Researcher: The target is the flagellar protein FliT from the Telluria group: MMTGQEVLLEYAAVADLTGQMLAAAEAGDWDHLVILERECTAHVDILKSGEAAVELNPSGRQAKIDCIRRILADDRKIRDLTMTWMAKLSALINNSGTQRRLANAYGSV

The starting minibinder is: PTQKEINEEYLALLELLLNGFGAAMKNADYLSDQVIEFLEGKGDGASGDEKKFLKDFKADIKERKADYDAHLAEFKNLKKIRAQ

Computed backbone of the complex, before any changes:
Amino acid sequence: MMTGQEVLLEYAAVADLTGQMLAAAEAGDWDHLVILERECTAHVDILKSGEAAVELNPSGRQAKIDCIRRILADDRKIRDLTMTWMAKLSALINNSGTQRRLANAYGSV
Amino acid sequence: PTQKEINEEYLALLELLLNGFGAAMKNADYLSDQVIEFLEGKGDGASGDEKKFLKDFKADIKERKADYDAHLAEFKNLKKIRAQ
């Protein structure tokens, strides 16, 4: 059974890992991002399974919410960077397909 | 390497990024629910700043879902084209 302090420590761990994930995404270090995401999910899973039975006092509840705000702000930045990369990859794949069709049309020499 | 091999690497990285995006979205959905429950529990006691945060937060949740769905659909289409 989790204590209120353990709940707040798990949220702090998620916030720290999310900050590291942002740094990894900014550096384009996608292998590191994946490792960090798995660690982050493990802490979120602990919260999912255990925090509902825990009552936080008002200051603890506010600390939890402040922590989540930081996590979601960093998550938004990570998603924006990831989307930029996914768009670039999609364009590269599509352009190779377009070039192949144009080459086939012209290759009738 | 051939252009086919290069495209296969691009698709693999795209899948890696999409899977991470999906996992992060599920975590964000859980955390979002915690914030929504907290702010809605305050009712009229919530400050103007808190009410604005809730409105912006709900809009962000909807945007995250739409972004994921769009990228998943594009990934599936790119896989189908490559399989031809």
């Amino acid at each position: 059974m989790m204590t209120g302090q353990e709940v707040l420590l798990e949220y702090a761990a998620v916030a720290d890992l999310t900050g590291q994930m942002l740094a990894a995404a900014e550096a384009g270090d996608w292998d590191h991002l994946v490792i960090l995401e798995r660690e982050c999910t493990a802490h979120v899973d602990i919260l999912k399974s255990g925090e509902a039975a825990v009552e936080l006092n008002p200051s603890g509840r506010q600390a939890k919410i402040d922590c989540i705000r930081r996590i979601l702000a960093d998550d938004r930045k990570i998603r924006d960077l990831t989307m930029t990369w996914m768009a670039k990859l999609s364009a590269l794949i599509n352009n190779s397909g377009t070039q192949r069709r144009l080459a086939n049309a012209y290759g009738s020499v | 390497p051939t252009q086919k091999e290069i495209n296969e690497e691009y698709l693999a990285l795209l899948e890696l990024l999409l899977n991470g995006f999906g996992a992060a979205m599920k975590n964000a959905d859980y955390l979002s629910d915690q914030v929504i429950e907290f702010l809605e529990g305050k009712g009229d006691g919530a400050s103007g700043d808190e009410k604005k945060f809730l409105k912006d937060f709900k809009a962000d949740i909807k945007e995250r879902k739409a972004d994921y769905d769009a990228h998943l659909a594009e990934f599936k289409n790119l896989k189908k084209i490559r399989a031809q």

Modeller: All structures and binding effects here are computed predictions, not experimental measurements.

Researcher: The first step pairs L14→Y in binder helix 1 with D67→Q in helix 2. L14 rests against target M86 and L89, and D67 against target M83. Quick sanity check: gain, loss, or wash?

Modeller: A large predicted gain, making this the current lead. Y14 and Q67 keep those partners, while binder F21 loses contact with target M86. An aromatic ring may cover this hydrophobic patch better, and a neutral amide may suit methionine better than a charge, but this step cannot separate their contributions.

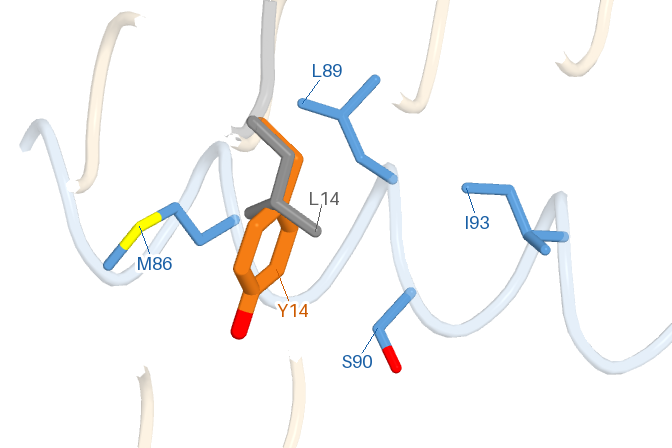
L14→Y beside target M86, L89, S90 and I93, with the old side chain gray, the new one orange and target residues blue. Dashes in these pictures mark polar contacts in a single prediction; some don't hold up in repeat predictions, and the text doesn't count them.

Researcher: In helix 2, D60 forms a salt bridge with target R76, and H71 touches target M83 and M86. What is your best estimate: does D60→Y with H71→V strengthen, weaken or preserve binding?

Modeller: Preserves it, by this estimate, so neither is kept. Y60 lies against R76 and V71 retains both methionines. Packing may compensate for the missing salt bridge.

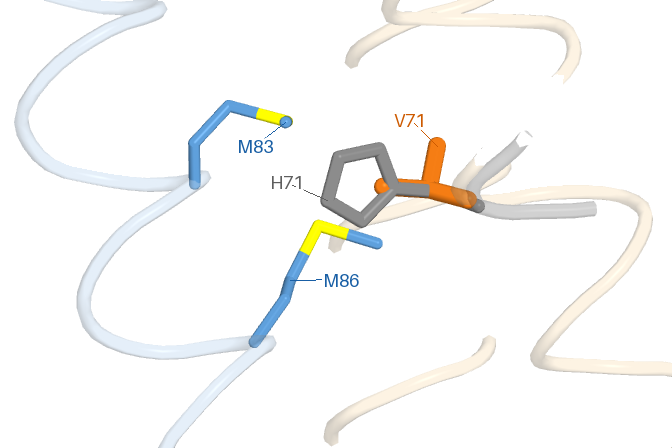
H71→V beside target M83 and M86.

Researcher: L11 in helix 1 sits against target I93. Would L11→G disrupt binding?

Modeller: Yes, predicted binding falls sharply, so leucine stays. Glycine hardly reaches I93, and binder Y30 and L31 lose contact with target V44 and I71, respectively. Removing the side chain probably leaves a hydrophobic gap and loosens the helix.

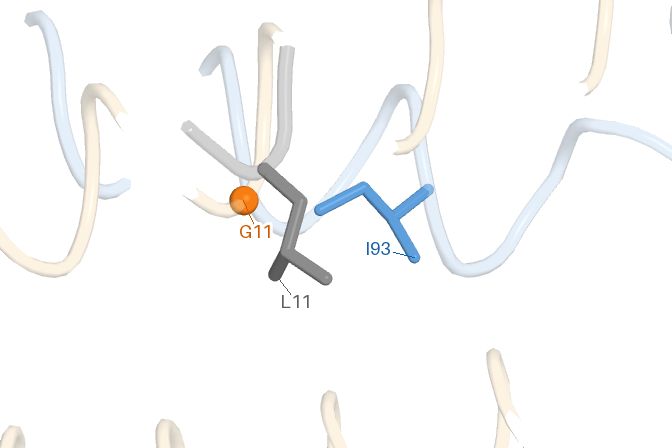
L11→G beside target I93.

Researcher: Binder Y14 covers target M86 and L89. Does Y14→M hurt binding?

Modeller: Yes, it hurts predicted binding, and tyrosine stays. Methionine reaches the same two residues, though binder Y30 loses target V44. A flexible chain may cover this patch less well than a broad, rigid ring.

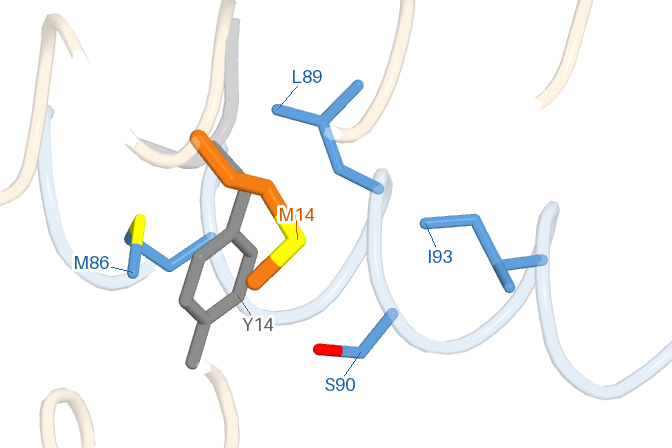
Y14→M beside target M86, L89, S90 and I93.

Researcher: F57 in helix 2 leans on target L72. Is F57→V a gain, loss, or wash?

Modeller: A predicted gain, and V57 joins Y14 and Q67 in the current lead. Valine only grazes L72, while binder D49 gains a salt bridge with target R69. Less bulk may let this part of the helix settle more favorably.

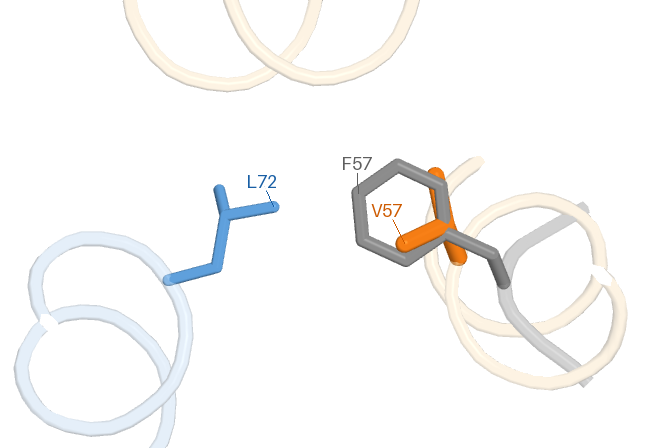
F57→V beside target L72.

Researcher: In helix 1, L16 touches target V34, and Q34 hydrogen-bonds to target K64. Would you estimate that L16→I with Q34→H strengthens, weakens or preserves binding?

Modeller: Preserves it, as modelled, and the current lead stands. I16 nearly loses V34, while H34 hydrogen-bonds to target E51 as well as K64. The effects may cancel, or both may be small.

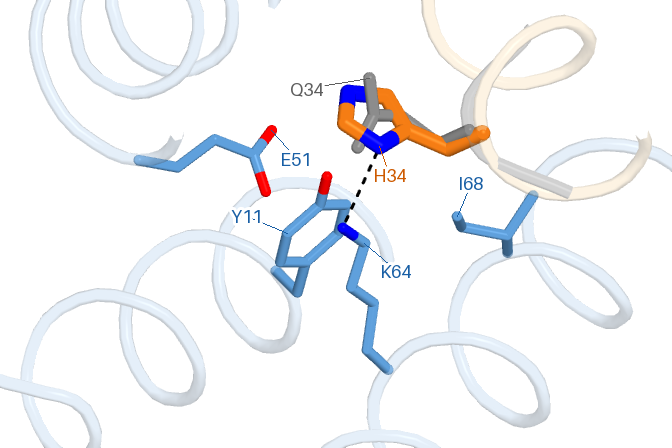
Q34→H beside target Y11, E51, K64 and I68.

Researcher: Would Q34→E alone, replacing that same hydrogen-bond partner of target K64, disrupt binding?

Modeller: No, predicted binding looks undisturbed, and Q34 stays. Glutamate forms a salt bridge with K64 but sits near target E51, so repulsion plausibly offsets the attraction.

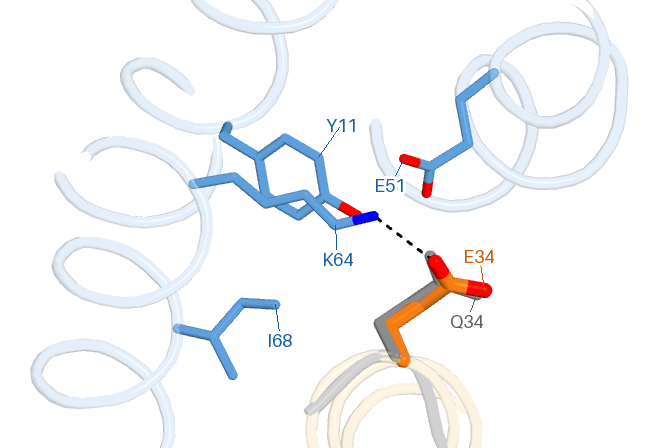
Q34→E beside target Y11, E51, K64 and I68.

Researcher: N7, early in helix 1, hydrogen-bonds to target S96. Does N7→L hurt binding?

Modeller: No, computed binding is essentially unchanged, so N7 remains. Leucine meets target I93 instead, and binder Q3 loses S96. Binder I81 now touches target N94, and binder Q84 hydrogen-bonds to target R101. The exchange seems roughly even.

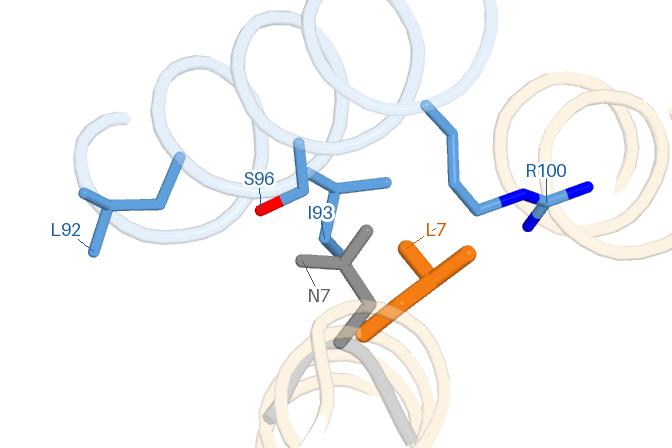
N7→L beside target L92, I93, S96 and R100.

Researcher: Binder N7 bonds to target S96, while N27, further along helix 1, hydrogen-bonds to target T41 and touches V44. Quick check on N7→D with N27→Q: gain, loss, or wash?

Modeller: A predicted wash, and neither carries forward. D7 keeps S96 and adds a salt bridge with target R100. Q27 touches T41 and V44 but shifts its hydrogen bond to target K48. Binder Q3 and Q84 gain hydrogen bonds to target S96 and R101, respectively. The new polar contacts may only repay the cost of displacing water.

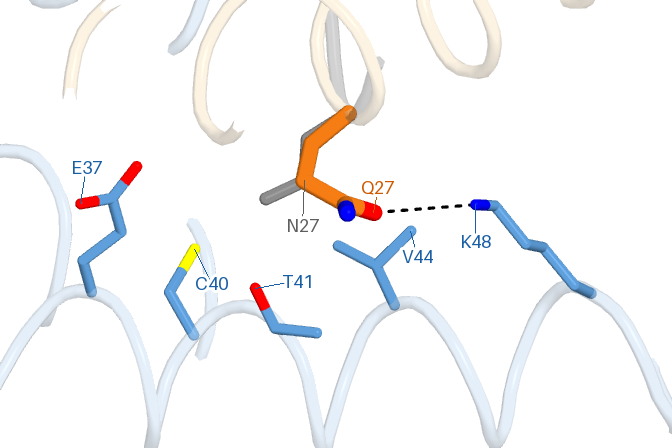
N27→Q beside target T41, V44 and K48.

Researcher: What is your estimate for N27→L, replacing the binder amide that meets target T41 and V44: stronger, weaker or preserved binding?

Modeller: Preserved, by this estimate, so N27 stays. Leucine gives up the hydrogen bond and nestles against target C40, T41 and V44. Nonpolar contact apparently serves about as well here.

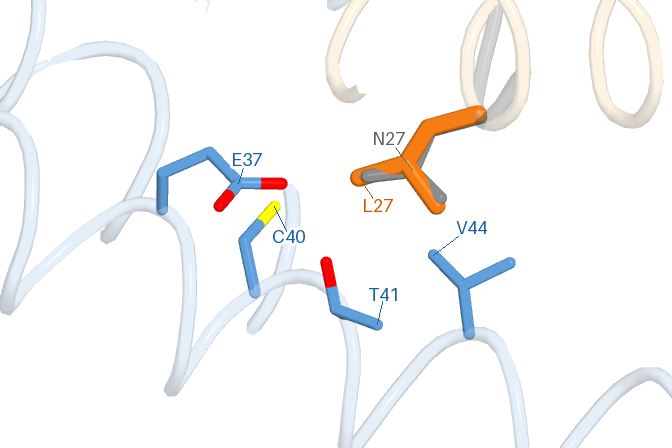
N27→L beside target E37, C40, T41 and V44.

Researcher: Binder L16 rests on target V34. Would L16→K disrupt binding?

Modeller: No, modelled binding looks undisturbed, and L16 remains. Lysine still touches V34 and adds a salt bridge with target D31, which may be too exposed to water to add much.

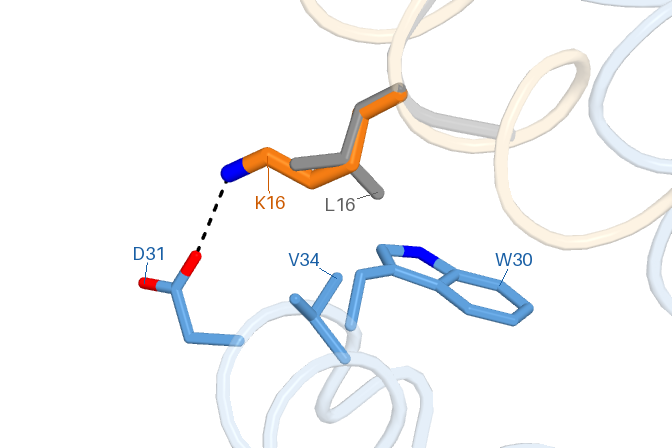
L16→K beside target W30, D31 and V34.

Researcher: A28 in helix 1 only brushes target L72 and D75. Does A28→S hurt binding?

Modeller: No, predicted binding is essentially unchanged, and alanine stays. Serine hydrogen-bonds to D75, but its weaker preference for helices may offset that.

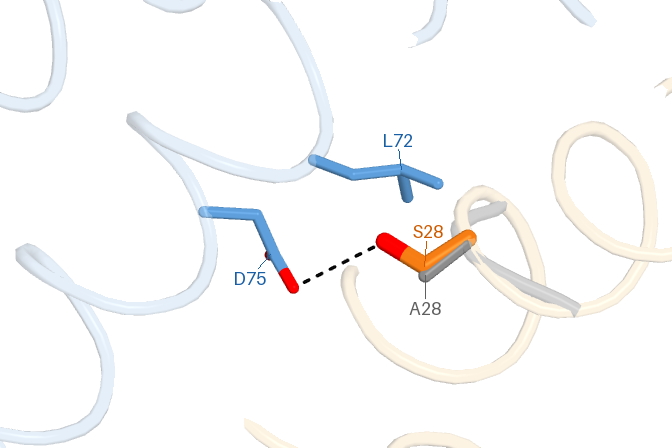
A28→S beside target L72 and D75.

Researcher: Y10 in helix 1 lies across target L89, L92 and I93, and binder H71 meets target M83 and M86. Y10→R with H71→N: gain, loss, or wash?

Modeller: A wash in the predictions, so the current lead stands. R10 keeps all three partners, probably through its long hydrocarbon stem, while N71 keeps only M86. Binder Q3 and E74 gain hydrogen bonds to target S96 and N94, respectively, and binder N7 reaches I93, perhaps compensating.

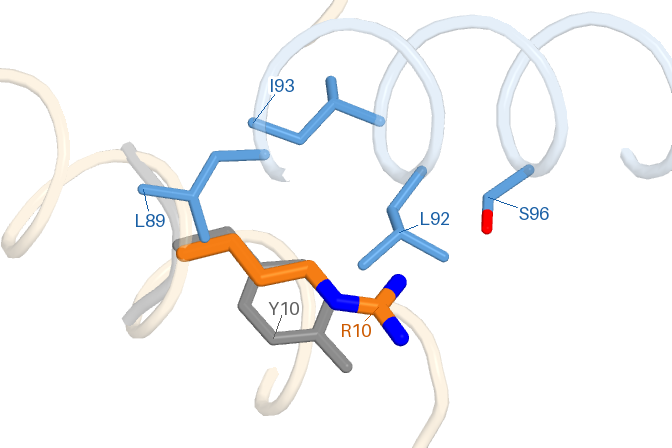
Y10→R beside target L89, L92, I93 and S96.

Researcher: D29 in helix 1 has no lasting contact with the target. By your best estimate, does D29→N strengthen, weaken or preserve binding?

Modeller: It is expected to preserve it, and D29 stays. Asparagine finds no consistent partner either, so this charge probably matters little to the interface.

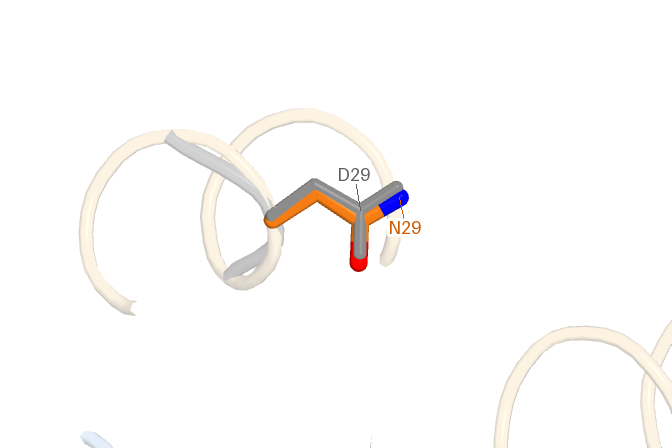
D29→N, with no target residue near enough to draw.

Researcher: In helix 1, A24 grazes target E37 and D75, and K42 scarcely reaches target Q62. Would A24→Q with K42→R disrupt binding?

Modeller: No, computed binding looks undisturbed, and neither is kept. Q24 reaches target M21, R42 has no stable partner, and binder L17 picks up target W85. The contacts do not explain why the added packing brings no benefit.

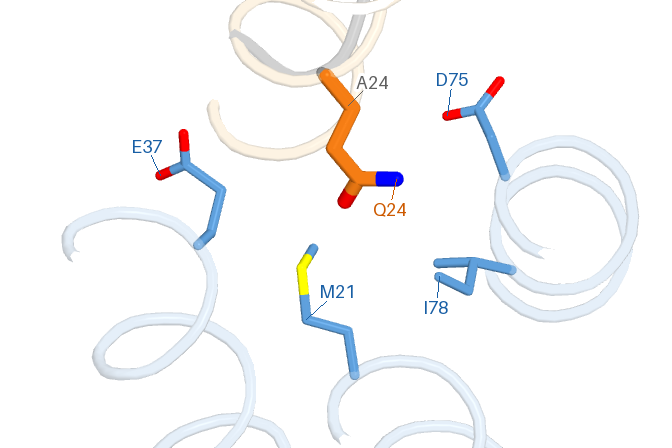
A24→Q beside target M21, E37, D75 and I78.

Researcher: Binder Y14 still sits against target M86 and L89. Does Y14→F hurt binding?

Modeller: No, predicted binding is essentially unchanged, so Y14 remains. Phenylalanine keeps both contacts. Since methionine fares worse, the aromatic ring seems to matter, while the hydroxyl looks dispensable.

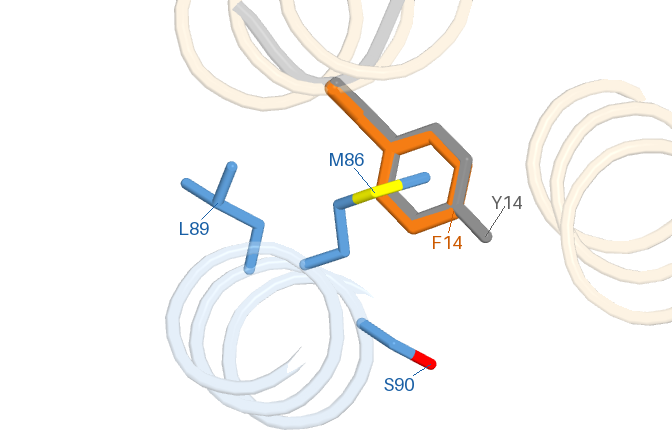
Y14→F beside target M86, L89 and S90.

Researcher: Which design comes out best overall?

Modeller: The one carrying L14→Y, F57→V and D67→Q, with a confidently modelled interface and far better predicted binding than the start: PTQKEINEEYLALYELLLNGFGAAMKNADYLSDQVIEFLEGKGDGASGDEKKFLKDVKADIKERKAQYDAHLAEFKNLKKIRAQ

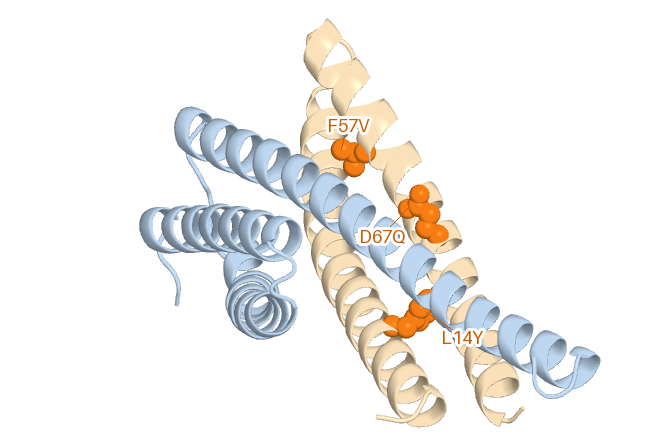
The whole final complex, with the target pale blue, the binder pale orange and side chains that differ from the start as orange spheres.

Researcher: What does this target want from a binder?

Modeller: The predictions favor hydrophobic coverage of target M86, L89 and I93, with an aromatic ring at binder position 14 and leucine at 11. They prefer valine to phenylalanine at 57. Binder Q67 touches target M83 and hydrogen-bonds to target R79 in the final model, though its separate contribution is unknown.

The modelled interface also rests on positions these steps leave untested. Binder L13, L17, L18 and F21 supply nonpolar contact around target W30, M83 and M86, while binder L31, V35 and F38 cover the region around target I65 and I68. Binder Y30 hydrogen-bonds to target E51, and the acidic binder residues D49 and E63 pair with target R69 and R76.

The predictions argue against glycine at binder position 11 and methionine at 14. They tolerate polar or nonpolar side chains at 7, 16 and 27, but the extra hydrogen bonds or salt bridges at 7, 16, 28 and 34 bring no clear predicted gain in these variants.